The target is the Ig-like V-type domain of human hepatic and glial cell adhesion molecule.

Target sequence: VNITSPVRLIHGTVGKSALLSVQYSSTSSDRPVVKWQLKRDKPVTVVQSIGTEVIGTLRPDYRDRIRLFENGSLLLSDLQLADEGTYEVEISITDDTFTGEKTINLTVD

Starting binder, a 64-residue helical miniprotein: SESLEEIFENVGDQLERLSKNMTLGEAELFFNDIIDTMRELAGDDEELLNEFIARLDRILEAMQ

Backbone model:
Amino acid sequence: VNITSPVRLIHGTVGKSALLSVQYSSTSSDRPVVKWQLKRDKPVTVVQSIGTEVIGTLRPDYRDRIRLFENGSLLLSDLQLADEGTYEVEISITDDTFTGEKTINLTVD
Amino acid sequence: SESLEEIFENVGDQLERLSKNMTLGEAELFFNDIIDTMRELAGDDEELLNEFIARLDRILEAMQ
């Protein structure tokens, strides 16, 4: 899986939204497994899905603030200062040998 | 709470800032990807999406 984004740093504002925009390509047309994490000493899982179907329960602090798109992009709404950090997306598909990875930095002022 | 119009405005502001560090070609490709994502968000609100597209076209024109 190949993940692309021309964006490495996004400046957000408290109470507004940030779009963590990515695209992916693969030789497979199967539905992807998508995982977004906020990278800290212990990574915090933001959302995990098969296609756009979310797996498990979102953390309370992300519930109602997250939207995952078909292309793997993540919208994070109602930004908080604690949302600042380095986000990583991993995208894997059954018939594709390589898991794609991409990071985007978010600042919140 | 943030309305759909506010989300589109904020994403447009984000793109305008980012475009200052892009070539025209890079911005054209990136804006097309964003439009596909924002169409999914807009749903049936075609006027909102069209206004967003028009804004992005103006940003691209300003880069020429």

The target's site spans strands bearing the nonpolar I10, L19, F69 and L75, and loops bearing P6, V7, K16, S17 and N71. All structures and outcomes here are model predictions, not experimental results. Each step alters the best design so far, called the template, and changes are carried forward only where stated.

## Step 1: I7V

Binder I7, in helix 1, rests against target L75. With valine, predicted binding is essentially unchanged. V7 still reaches L75, so the extra carbon seems dispensable, though the template keeps isoleucine.

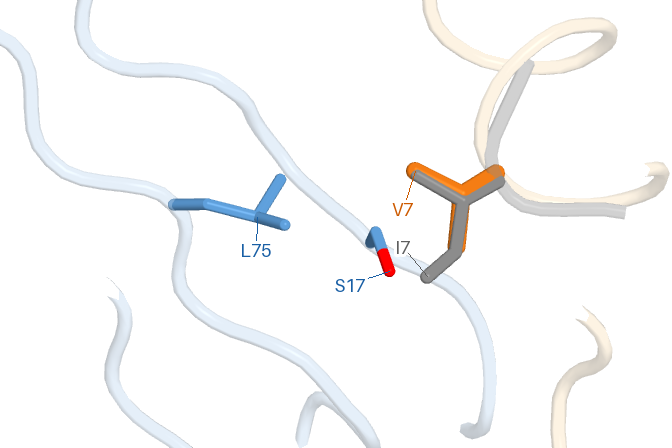
I7V near target S17 and L75, with the old side chain gray, the new one orange and target residues blue. Only one of the repeated predictions is pictured each time, with dashes for its possible hydrogen bonds; the text follows the consensus of the predictions, so the two can differ.

## Step 2: L18F

Further along helix 1, L18 touches target V7. Predicted affinity rises with phenylalanine, and the template takes the change. F18 also meets V7, perhaps covering it more fully, while binder L41 gains contact with target L75.

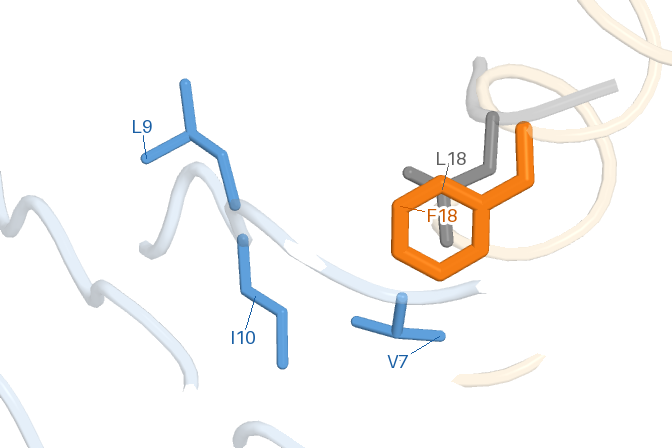
L18F beside target V7, L9 and I10.

## Step 3: E40D

In helix 2, E40 lies against target F69 and E70 and forms backbone-mediated hydrogen bonds with R67 and E70. Aspartate is strongly disfavored by the calculation. No reliable pose emerges; the shorter side chain may hold its charge awkwardly near the negative E70.

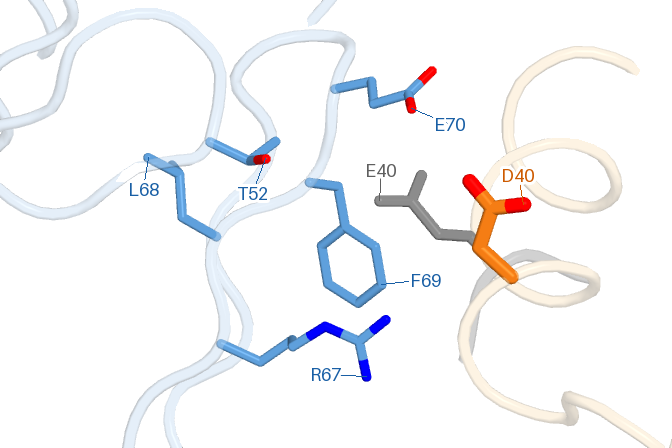
E40D overlaid on the template's pose, near target R67, F69 and E70.

## Step 4: F30N and I34A

Binder F30 covers target P6, V7 and S21, while I34 meets target L19. The pair underperforms badly in silico. The binder cannot be placed confidently, plausibly because both changes remove nonpolar surface.

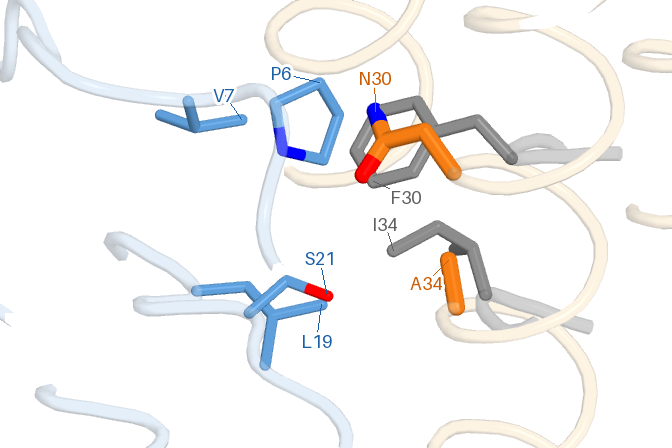
F30N and I34A with target P6, V7, L19 and S21.

## Step 5: V11N

Binder V11 sits against target L19. Asparagine is expected to hurt greatly. The complex becomes uncertain, probably because an amide pressed against leucine gives up water without gaining hydrogen bonds.

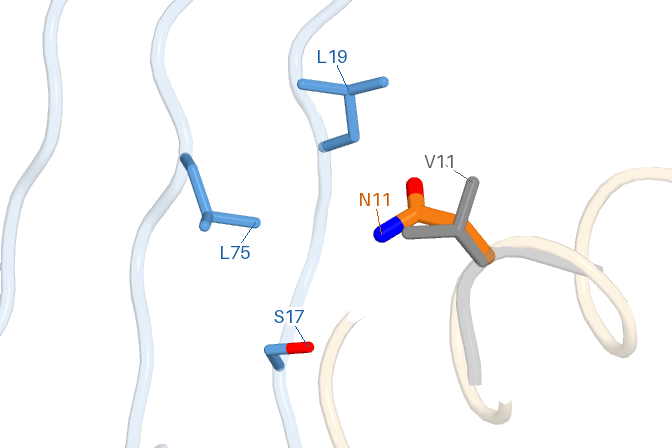
V11N overlaid on the template's pose, near target S17, L19 and L75.

## Step 6: Q14S and D33S

Binder Q14 hydrogen-bonds to the backbone of target S17, and D33 touches target Q23. With two serines, predicted binding is reduced. The binder sits differently, with S14 grazing target I55 and S33 hydrogen-bonding to target Q48. The shorter side chains may no longer support the original arrangement.

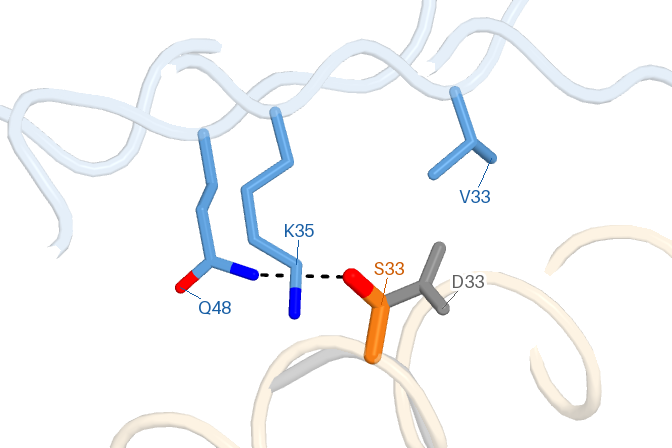
D33S near target V33, K35 and Q48, with the template overlaid on the new pose.

## Step 7: E40W and L41Y

Binder E40 contacts target R67, F69 and E70, and its neighbor L41 leans on target F69 and L75. Predicted affinity falls steeply with the aromatic pair. No dependable pose is found, and either ring could be too bulky.

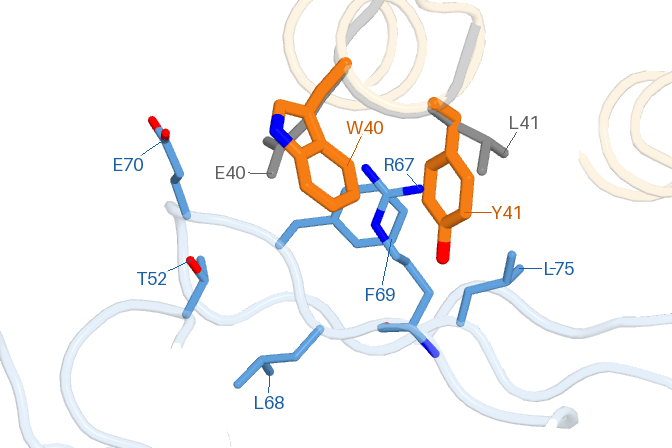
E40W and L41Y overlaid on the template's pose, near target R67, F69, E70 and L75.

## Step 8: E2P

In the binder's opening loop, E2 touches target K16 and hydrogen-bonds to S17. Proline outperforms it by a wide margin in silico and joins the template. P2 rests on target S77, binder N10 takes over bonding to the S17 backbone, and binder L41 leaves target L75. Proline's rigidity may help organize this end of the interface.

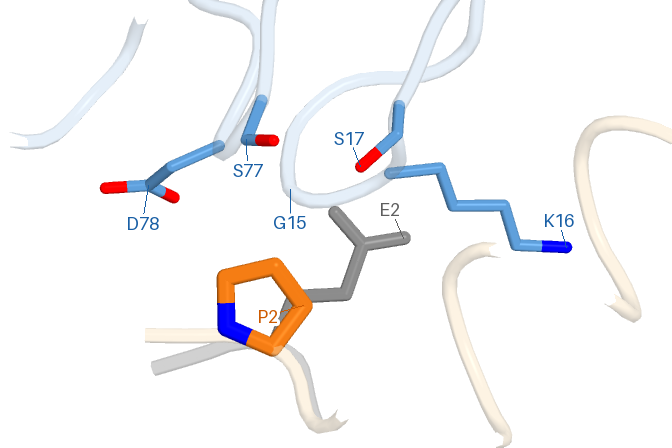
E2P beside target K16, S17 and S77.

## Step 9: D33S

Binder D33, which touches target Q23, now changes alone. Predicted binding is sharply reduced. The serine variant has no trustworthy pose, suggesting that aspartate matters more than its modest contact implies.

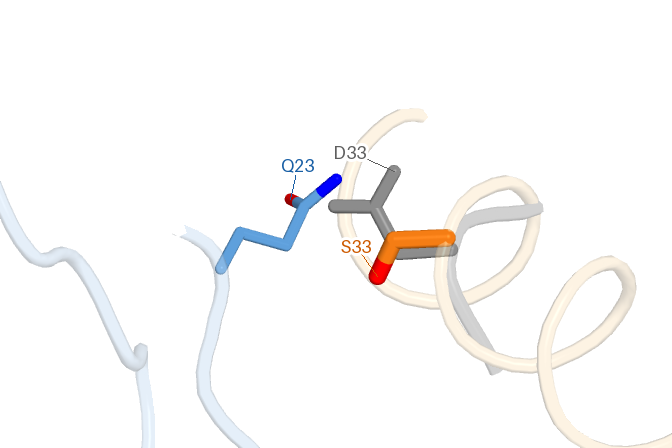
D33S beside target Q23.

## Step 10: R17N and T37F

Binder R17 touches target H11, while T37 nestles against target L19 and F69 and hydrogen-bonds to N71. The calculation heavily disfavors this pair. The placement is unresolved; crowding by phenylalanine, the missing hydroxyl or the loss of arginine's reach could each contribute.

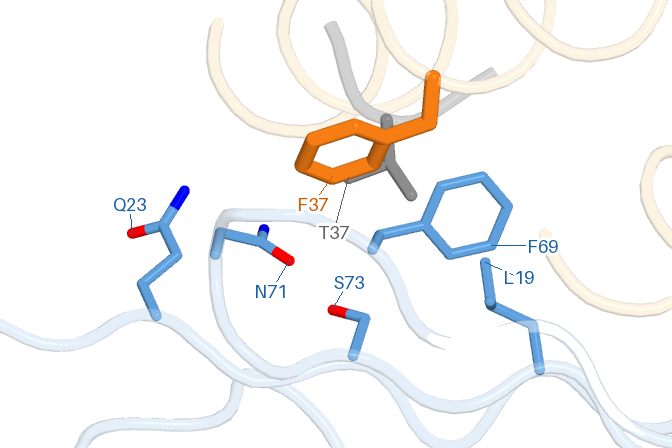
T37F among target L19, F69 and N71.

## Step 11: N10H

Binder N10 contacts target K16 and S17, bonding to the latter's backbone. Histidine underperforms in silico. It keeps those interactions and adds a hydrogen bond to S17, while binder P2 reaches target D78, so the contacts do not explain the decline.

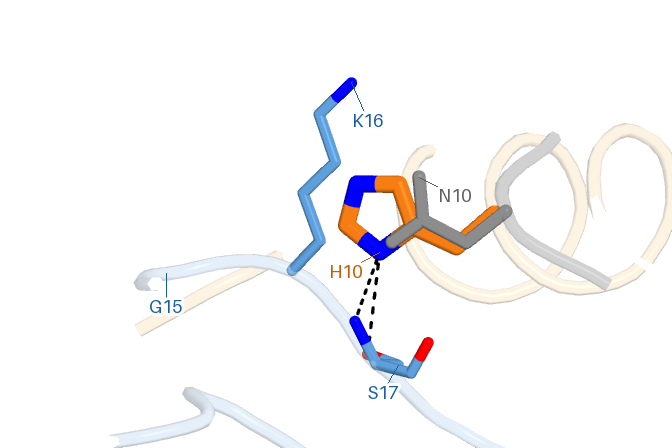
N10H beside target G15, K16 and S17.

## Step 12: N10D and I34V

Binder N10 lies against target K16 and S17, and I34 against target L19. Predicted binding is improved, and both changes enter the template. D10 preserves asparagine's contacts, V34 only brushes target L19 and S21, and binder E40 loses its bond to target R67. A negative charge near K16 or reduced bulk near L19 might help, but neither is isolated.

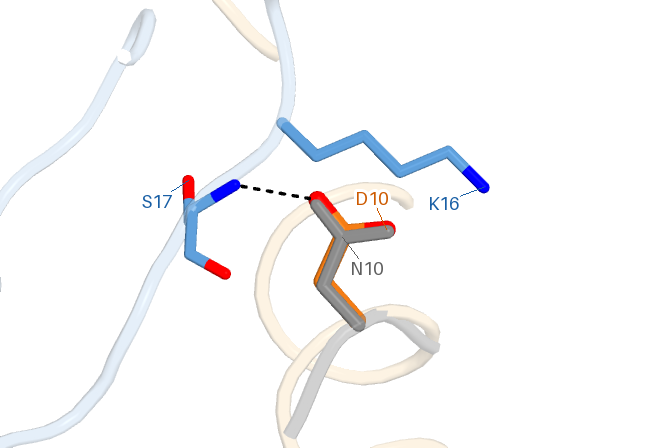
N10D beside target K16 and S17.

## Step 13: D33N and T37W

Binder D33 meets target Q23, and T37 sits among target L19, F69 and N71. Together the changes are expected to hurt severely. The model settles on no convincing complex, which could reflect the lost charge, tryptophan's bulk or both.

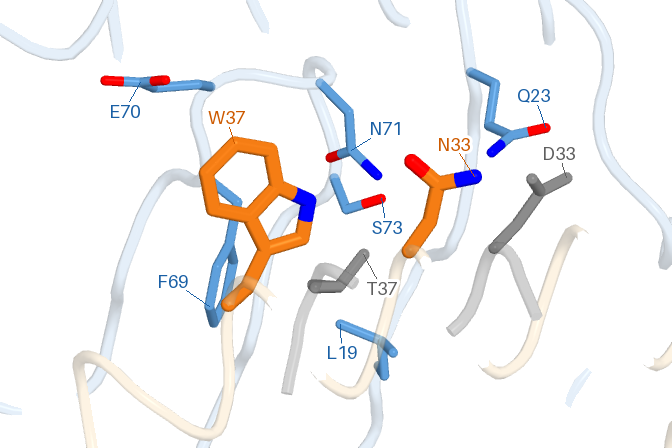
D33N and T37W with target L19, Q23, F69 and N71.

## Step 14: D33T

Threonine replaces binder D33 beside target Q23. Predicted affinity falls sharply. T33 retains the contact and even hydrogen-bonds to Q23, leaving the loss unexplained by contacts. Every replacement tried here removes a negative charge, which may be what matters.

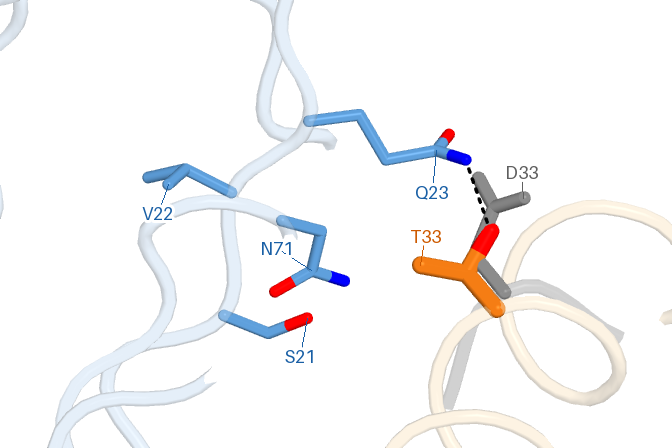
D33T near target S21, Q23 and N71.

## Step 15: T37E

Binder T37, touching target L19, F69 and N71, becomes glutamate. The variant underperforms greatly in silico. E37 hydrogen-bonds to target N71 and S73 but leaves L19. Binder E40 gains a salt bridge to target R67, while binder R17 and L41 lose their contacts. As with the aromatic replacements, a larger side chain probably fits poorly.

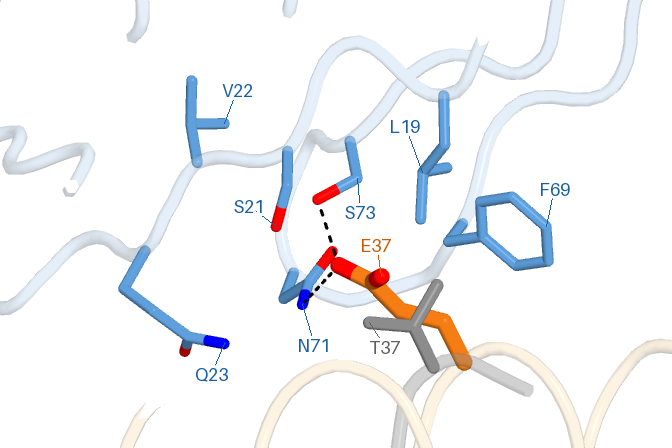
T37E among target L19, F69, N71 and S73.

## Step 16: D10Y and L41K

Binder D10 engages target K16 and S17, and L41 rests on target F69. This combination is strongly disfavored by the calculation. No pose is credible; tyrosine may crowd the target loop, or lysine's charge may suit F69 poorly.

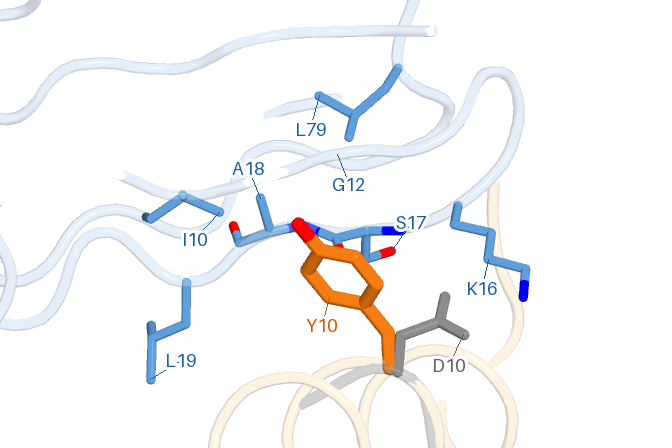
D10Y overlaid on the template's pose, near target K16, S17 and L19.

## Step 17: D10N and F18L

Binder D10, by target K16 and S17, and F18, by target V7, return to their starting identities. Predicted affinity holds about level, and the template stays as it is. Both positions keep their contacts. This hints that V34 contributed in step 12, and that phenylalanine's earlier advantage depends on context.

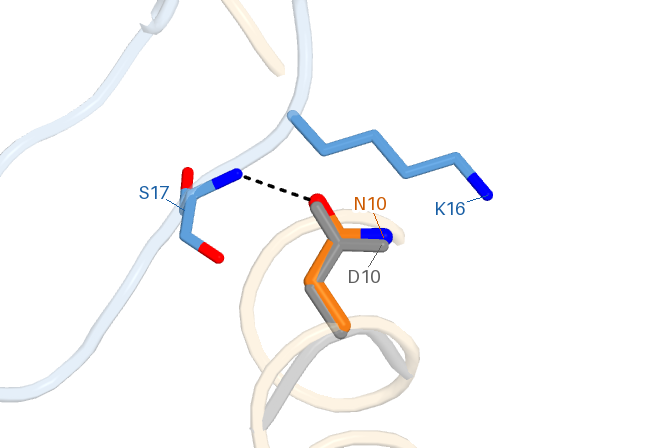
D10N beside target K16 and S17.

## What this target wants

The best design is the template from step 12, carrying E2P, N10D, L18F and I34V. Its interface is modelled confidently, and its predicted binding is greatly improved over the start.

Final sequence: SPSLEEIFEDVGDQLERFSKNMTLGEAELFFNDVIDTMRELAGDDEELLNEFIARLDRILEAMQ

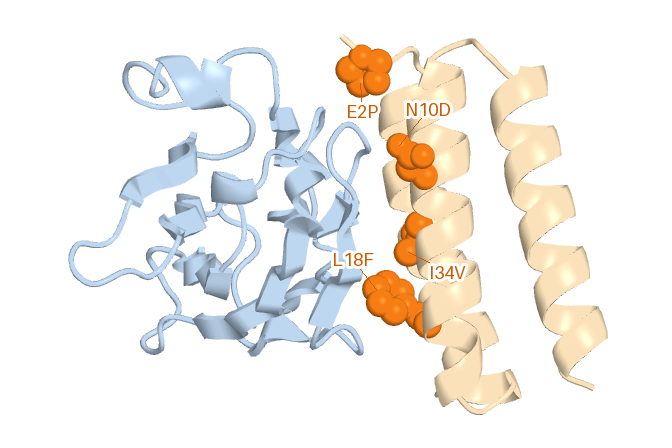
The final complex, with the target pale blue, the binder pale orange and side chains that differ from the start as orange spheres.

The predictions favor a nonpolar face shared between two helices. Binder V11 and T37 meet target L19, T37 and L41 meet target F69, and binder F18, M22 and F30 cover target P6 and V7. Single changes support a small nonpolar residue at binder position 11 and compact threonine at 37, whereas support for F30 and L41 comes only from paired changes. Position 7 accepts isoleucine or valine, and 18 phenylalanine or leucine.

Around that face, the calculation prefers proline at binder position 2, aspartate at 33, glutamate at 40, and aspartate or asparagine at 10 to bond with the backbone of target S17. It disfavors a polar amide at 11, shortening at 40, and every tested variant with a larger residue at 10 or 37. Extra hydrogen bonds alone are a poor guide, since several variants gain them while predicted affinity falls.